# Shaping a Minibinder Interface for CheV1

The starting design was a 70-residue minibinder that laid two helices against the response regulatory domain of CheV1, a chemotaxis protein from Helicobacter pylori.

Target sequence: CVLLADDSPSVLKTMQMILDKLGVKHIDFINGKTLLEHLFNPTTDVSNIGLIITDLEMPEASGFEVIKQVKNNPLTSKIPIVVNSSMSGSSNEDMARSLKADDFISKSNPKDIQRVVKQFLE

Starting design: SLEEVERGINTVFDTFVALDTIVAALERLEKRYLNSGRYREANRVRRKIEGLQRIEDVLVRIFKALLALQ

Backbone model:
Amino acid sequence: CVLLADDSPSVLKTMQMILDKLGVKHIDFINGKTLLEHLFNPTTDVSNIGLIITDLEMPEASGFEVIKQVKNNPLTSKIPIVVNSSMSGSSNEDMARSLKADDFISKSNPKDIQRVVKQFLE
Amino acid sequence: SLEEVERGINTVFDTFVALDTIVAALERLEKRYLNSGRYREANRVRRKIEGLQRIEDVLVRIFKALLALQ
Repeated sequence: CVLLADDSPSVLKTMQMILDKLGVKHIDFINGKTLLEHLFNPTTDVSNIGLIITDLEMPEASGFEVIKQVKNNPLTSKIPIVVNSSMSGSSNEDMARSLKADDFISKSNPKDIQRVVKQFLE
Repeated sequence: SLEEVERGINTVFDTFVALDTIVAALERLEKRYLNSGRYREANRVRRKIEGLQRIEDVLVRIFKALLALQ
């Protein structure tokens, strides 16, 4: 199962279509706060989550906060996190890498989703 | 002390996120100006964004330096 977070409905729809075509189950979030609430809910089976794909600039909780909290918790730290961002500046990438993000993909290249699914789920 | 380093890491992180939130809001404002054909106003906003992004660069450098002390 893949967790997707992006505040753009059109980006989420594009990613959903690609994951559906690949036969990959996913849960979608419009912000980082609801993703984190789901992930850290006691009823969530974390072992079923194989990949998180997140935007960096979201309302409520940013993608930087998602990376920080997931990677700092031993129960979730092994889950790969891929940043799906426009990459408007090197500081954003540098910060995400310092927080231990695993990879980066461009919103303008949907084939990158197929690549990271193969890389981290297989 | 390791406690002081850790507090510094958290402070720099929080500052970076707060600043990037402002940058994101300014980017939305710039887009609205561009979509309305208000190019001079969009340029002024872009210059403010660039100034804030230079501060973000410094904060990342500090963040990385503090991580290296752990």

Nothing was measured in a laboratory: every structure and every effect described here was a computed prediction.

The binder's first helix set F13 and F16 against a helical face of the target that included F64, M95 and L99. Its second helix placed D57, V60 and F63 along the target stretch from S91 to L99. Farther along the first helix, binder residues D20 and E27 lay near a like charge, E57, in a target loop.

## The helical face around target F64 and M95

Trial 1 changed F to I at position 16, where the binder's ring had rested on target F64, S91 and M95. The predicted effect on affinity was detrimental. The variant could not be placed reliably on the target, perhaps because a branched side chain could not cover the same surface as a flat ring.

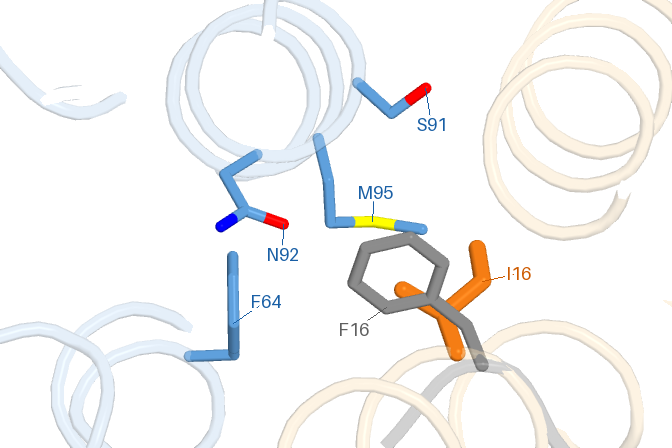
F to I at position 16, overlaid on the earlier pose, with the old side chain gray, the new one orange, and target F64, S91, N92 and M95 blue. Throughout, dashed lines are the polar contacts of just the one model drawn; the text follows the consensus of the predictions, so the two can differ.

Trial 2 changed V to E at position 60, which had nestled against target S91, D94 and M95. The change was predicted to make the binder hold its target less well. No dependable binding mode emerged, and a longer, acidic side chain plausibly fitted poorly beside D94.

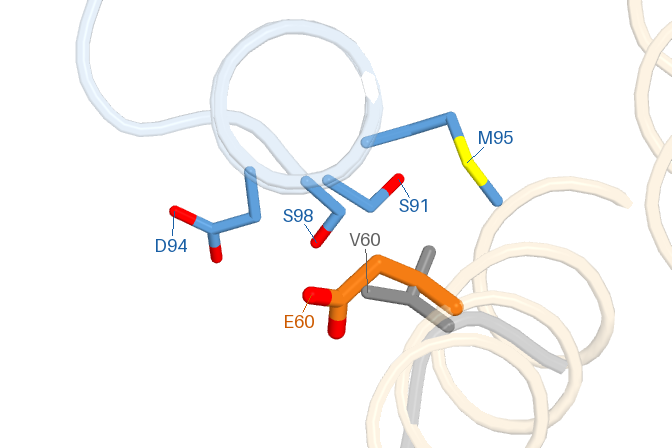
V to E at position 60, with target S91, D94 and M95.

Trial 3 changed F to R at position 13, whose ring had touched target F64, E65, K68 and L99. The computed affinity declined. The variant's placement was uncertain, but the change may have brought a positive charge too near K68 and its nonpolar neighbours.

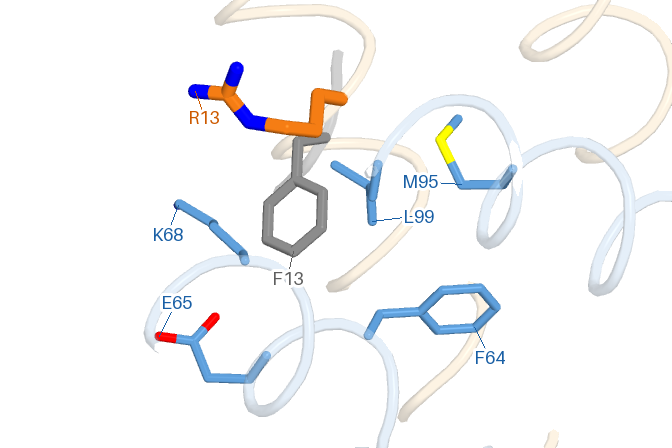
F to R at position 13, with target F64, E65, K68 and L99.

Trial 4 replaced the same ring, changing F to I at position 13. The variant lost affinity in the prediction. It found no convincing position on the target, which suggested that hydrophobicity alone was insufficient here.

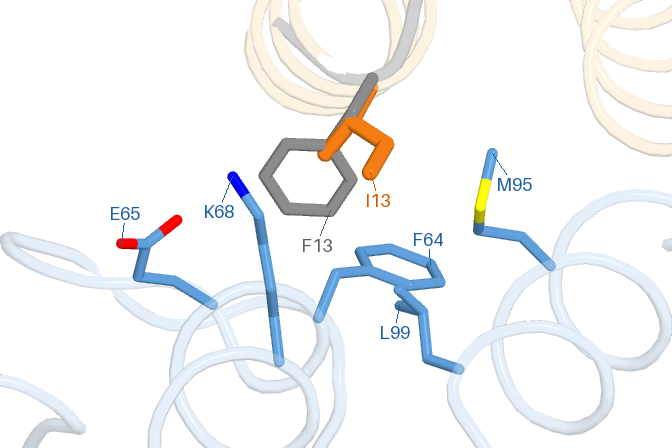
F to I at position 13, overlaid on the earlier pose beside target F64, K68 and L99.

Trial 5 changed F to S at position 13, again at the contact with target F64 and L99. Modelled engagement of the target waned. No clear arrangement resulted, and the small, polar serine probably left the ring's space unfilled.

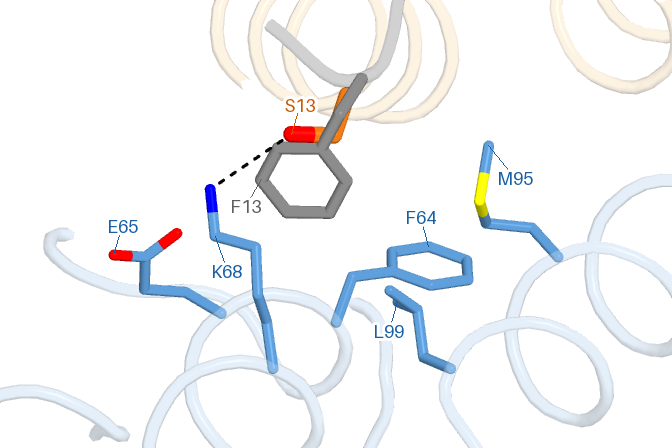
F to S at position 13, near target F64, K68 and L99.

Trial 6 changed V to H at position 60, the valine lying on target S91, D94 and M95. Compared with the best design so far, the variant was expected to bind more weakly. Its contacts could not be assigned, although a polar ring may have been too bulky for the site.

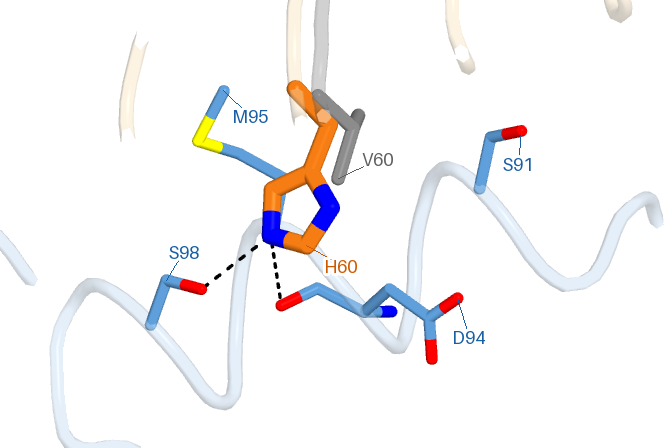
V to H at position 60, beside target S91, D94 and M95.

Trial 7 changed F to H at position 13, amid target F64, E65, K68 and L99. Little effect on affinity was expected, and the change was not carried forward. Histidine kept the contacts with K68 and L99 and traded those with F64 and E65 for M95. A flat aromatic ring therefore seemed to be the useful feature at this position.

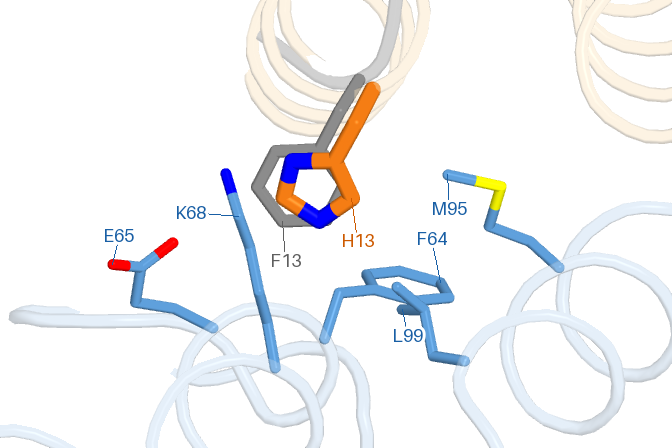
F to H at position 13, with target F64, K68, M95 and L99.

Trial 8 changed F to K at position 16, which had spanned target F64, S91 and M95. This made the design a poorer binder in the prediction. The complex was ill defined, possibly because burying a charge between F64 and M95 was costly.

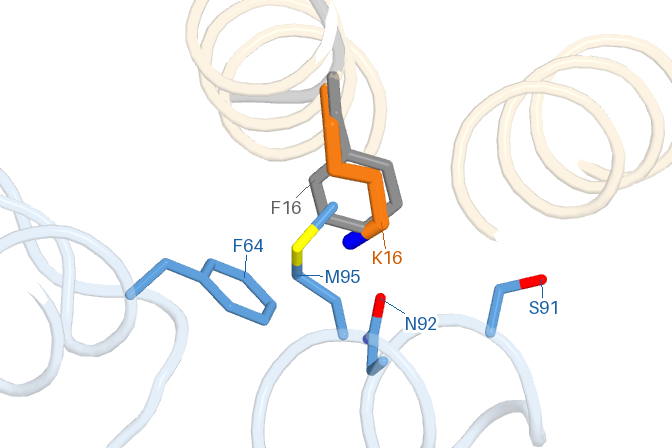
F to K at position 16, overlaid on the earlier pose beside target F64, S91 and M95.

Trial 9 changed V to Y at position 60, opposite target S91, D94 and M95. Predicted affinity fell, and no trustworthy placement was found. Glutamate, histidine and tyrosine are all larger and more polar than valine, so the site appeared to suit a compact, nonpolar residue.

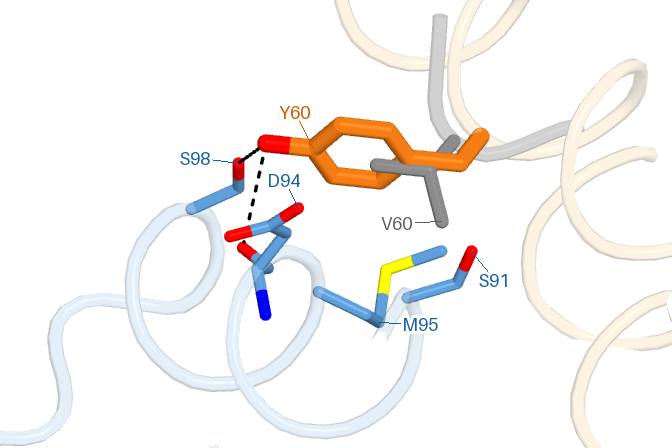
V to Y at position 60, near target S91, D94 and M95.

## The loop edge at target E57 and the adjoining face

Trial 10 changed D to L at position 20, where the binder's aspartate had sat close to the negative charge of target E57. The variant was computed to lose affinity and had no settled position on the target. Removing the like charge was apparently not enough.

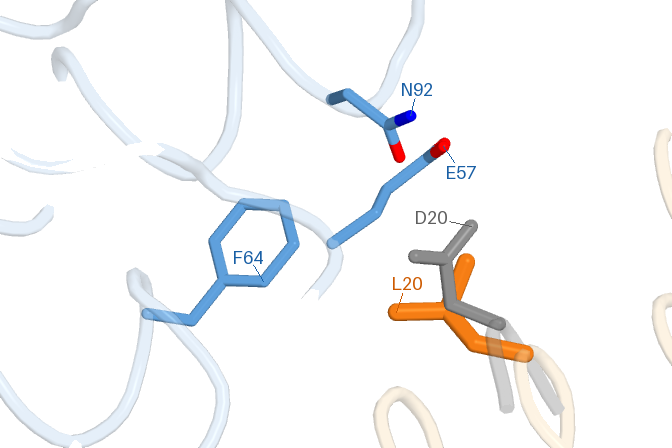
D to L at position 20, with target E57, F64 and N92.

Trial 11 changed D to E at position 20, lengthening the acid beside target E57. Predicted engagement weakened. The binding geometry was uncertain, but the longer side chain may have brought the two negative charges closer together.

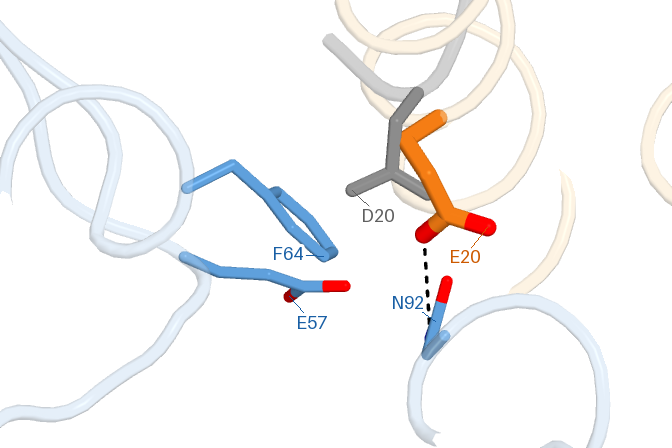
D to E at position 20, beside target E57, F64 and N92.

Trial 12 changed D to R at position 20, reversing the charge that faced target E57. The variant and the best design so far were predicted to bind about equally, so aspartate stayed. Arginine formed a salt bridge with E57 and both touched and hydrogen-bonded to target N92. These attractive contacts did not explain the absence of a gain.

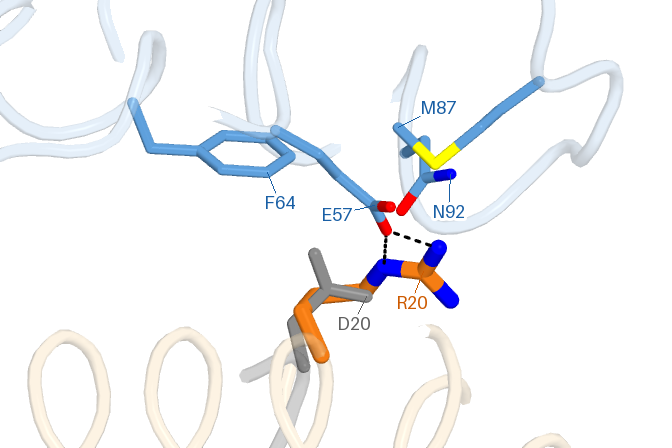
D to R at position 20, with target E57, F64, M87 and N92.

Trial 13 changed F to Q at position 13, back among target F64, E65, K68 and L99. The computed effect on affinity was harmful, and the variant could not be positioned with confidence. Since histidine had been tolerated, the missing ring seemed a likelier cause than polarity alone.

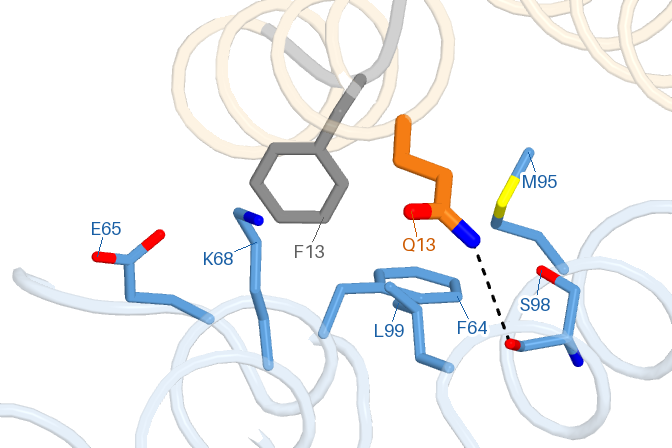
F to Q at position 13, near target F64, E65, K68 and L99.

Trial 14 changed F to N at position 16, over target F64, S91 and M95. The change was predicted to worsen binding and left no reliable picture of the complex. Together with isoleucine and lysine, asparagine pointed to a need for a broad, nonpolar surface here.

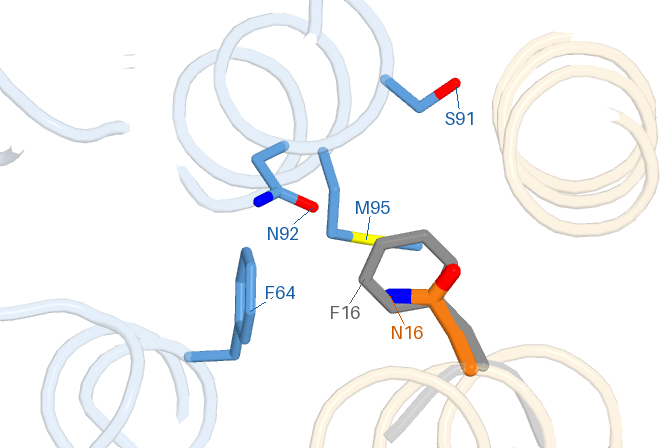
F to N at position 16, overlaid on the earlier pose beside target F64, S91 and M95.

Trial 15 changed D to F at position 20, the acid next to target E57. Predicted affinity improved, and this variant replaced the starting design as the best design so far. The ring lay against target L56, E57, F64, M87 and N92. Elsewhere, binder A24 met target M87, binder R28 formed a salt bridge with target E57, and binder E27 no longer sat near that acid. The broad, nonpolar ring probably filled the space between the target's loops and helices better than leucine or arginine could.

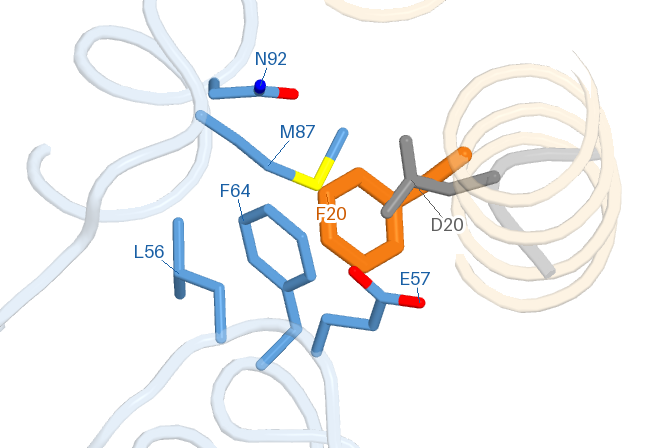
D to F at position 20, with target L56, E57, F64, M87 and N92.

## The rim around target S91

Trial 16, made with F20 in place, changed E to I at position 56, a second-helix residue that had only grazed target S91 and N92. The variant roughly kept its predicted affinity and was not retained. Isoleucine just brushed S91, while binder F16, V17 and A24 lost contact with target S91, F64 and M87, respectively. The position seemed peripheral, although it was unclear why those losses cost so little.

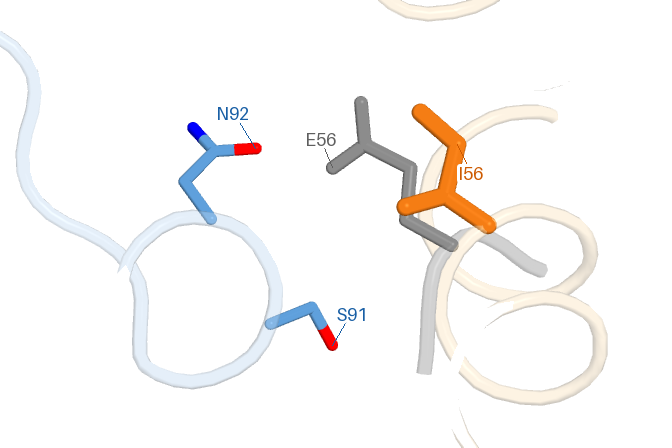
E to I at binder position 56, near target S91 and N92.

Trial 17 changed D to A at position 57 of the binder, where aspartate had hydrogen-bonded to target S91. Modelled engagement intensified, and the change was carried forward. Alanine made a hydrogen bond to S91 through its backbone. The gain may have come from keeping a polar link without the cost of stripping water from a charged side chain.

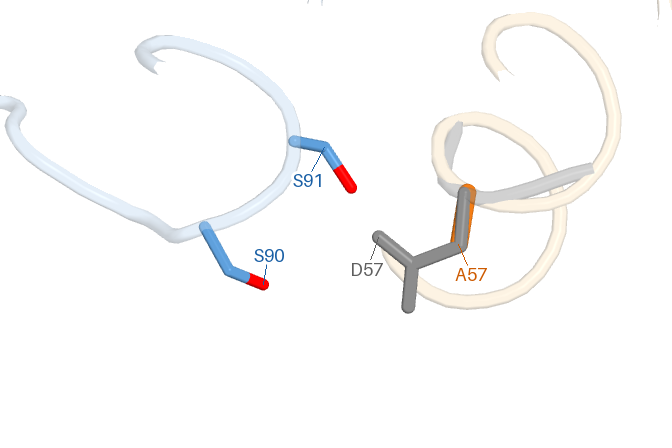
D to A at binder position 57, with target S90 and S91.

## The flanks at target M58 and L99

Trial 18, made on the design carrying F20 and A57, changed T to R at position 21, which had made no lasting contact with the target. The variant was predicted to bind far more tightly than the best design so far and took its place. Arginine formed a salt bridge with target E57 and a hydrogen bond to the backbone of target M58. Its length and positive charge probably let it grip an acidic loop beyond threonine's reach.

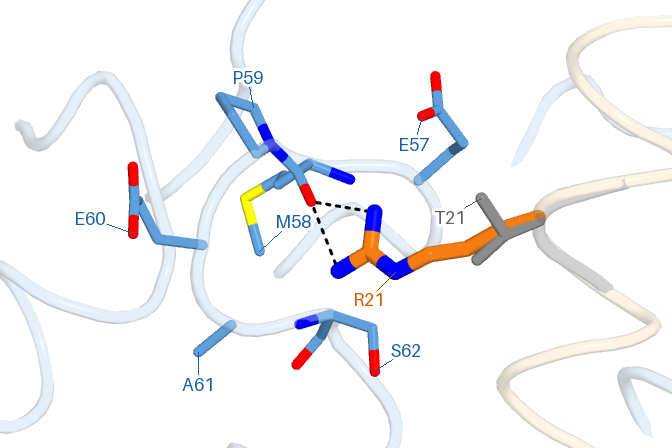
T to R at position 21, with target E57, M58, P59 and E60.

Trial 19 changed F to L at position 63, whose ring had covered target M95, S98 and L99. No appreciable effect on affinity was expected, and phenylalanine was kept. Leucine touched only M95, suggesting that the contacts with S98 and L99 added little at this position.

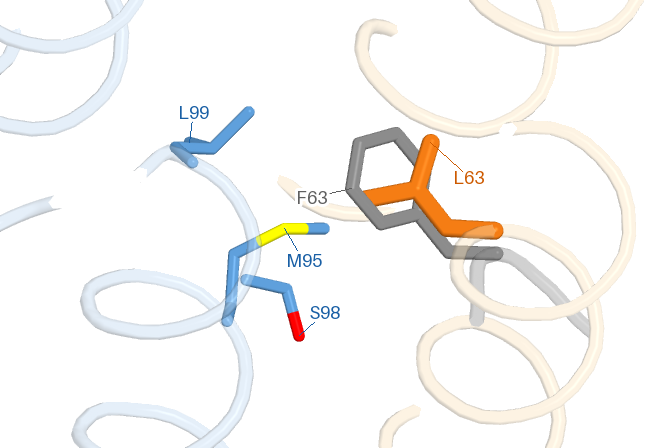
F to L at position 63, beside target M95, S98 and L99.

## The interface as a whole

The best design overall came from trial 18 and combined D to F at position 20, T to R at position 21 and D to A at position 57. It was predicted to bind far better than the starting design, and its interface was modelled with confidence.

Final design: SLEEVERGINTVFDTFVALFRIVAALERLEKRYLNSGRYREANRVRRKIEGLQRIEAVLVRIFKALLALQ

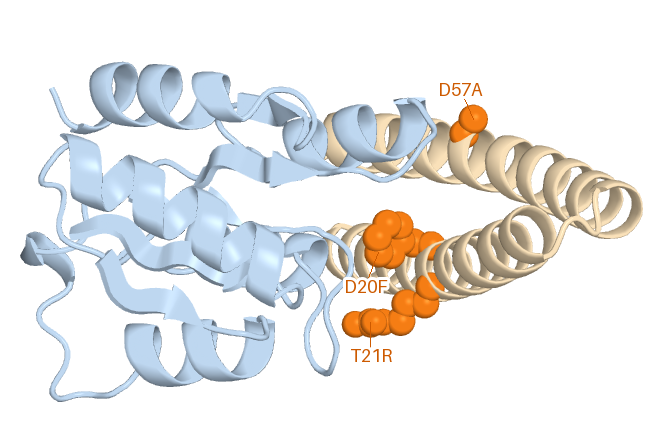
The final complex, with the target pale blue, the binder pale orange and the side chains that differ from the start as orange spheres.

Against this target, the predictions favored a row of aromatic side chains at binder positions 13, 16 and 20, gathered around target F64. Position 13 accepted phenylalanine or histidine, whereas phenylalanine outperformed every alternative tried at 16 and 20. On the second helix, they favored a compact valine at 60, alanine over aspartate at 57, and either phenylalanine or leucine at 63 against target M95.

Polar contacts bordered this core. Binder N10 hydrogen-bonded to target K68, and binder arginines at 21 and 28 paired with target E57. The placement of charge mattered, since arginine brought a large predicted gain at 21, with F20 present, but none at 20. The predictions argued against residues without an aromatic ring at 13 or 16, an acid or leucine at 20, and larger, more polar side chains at 60.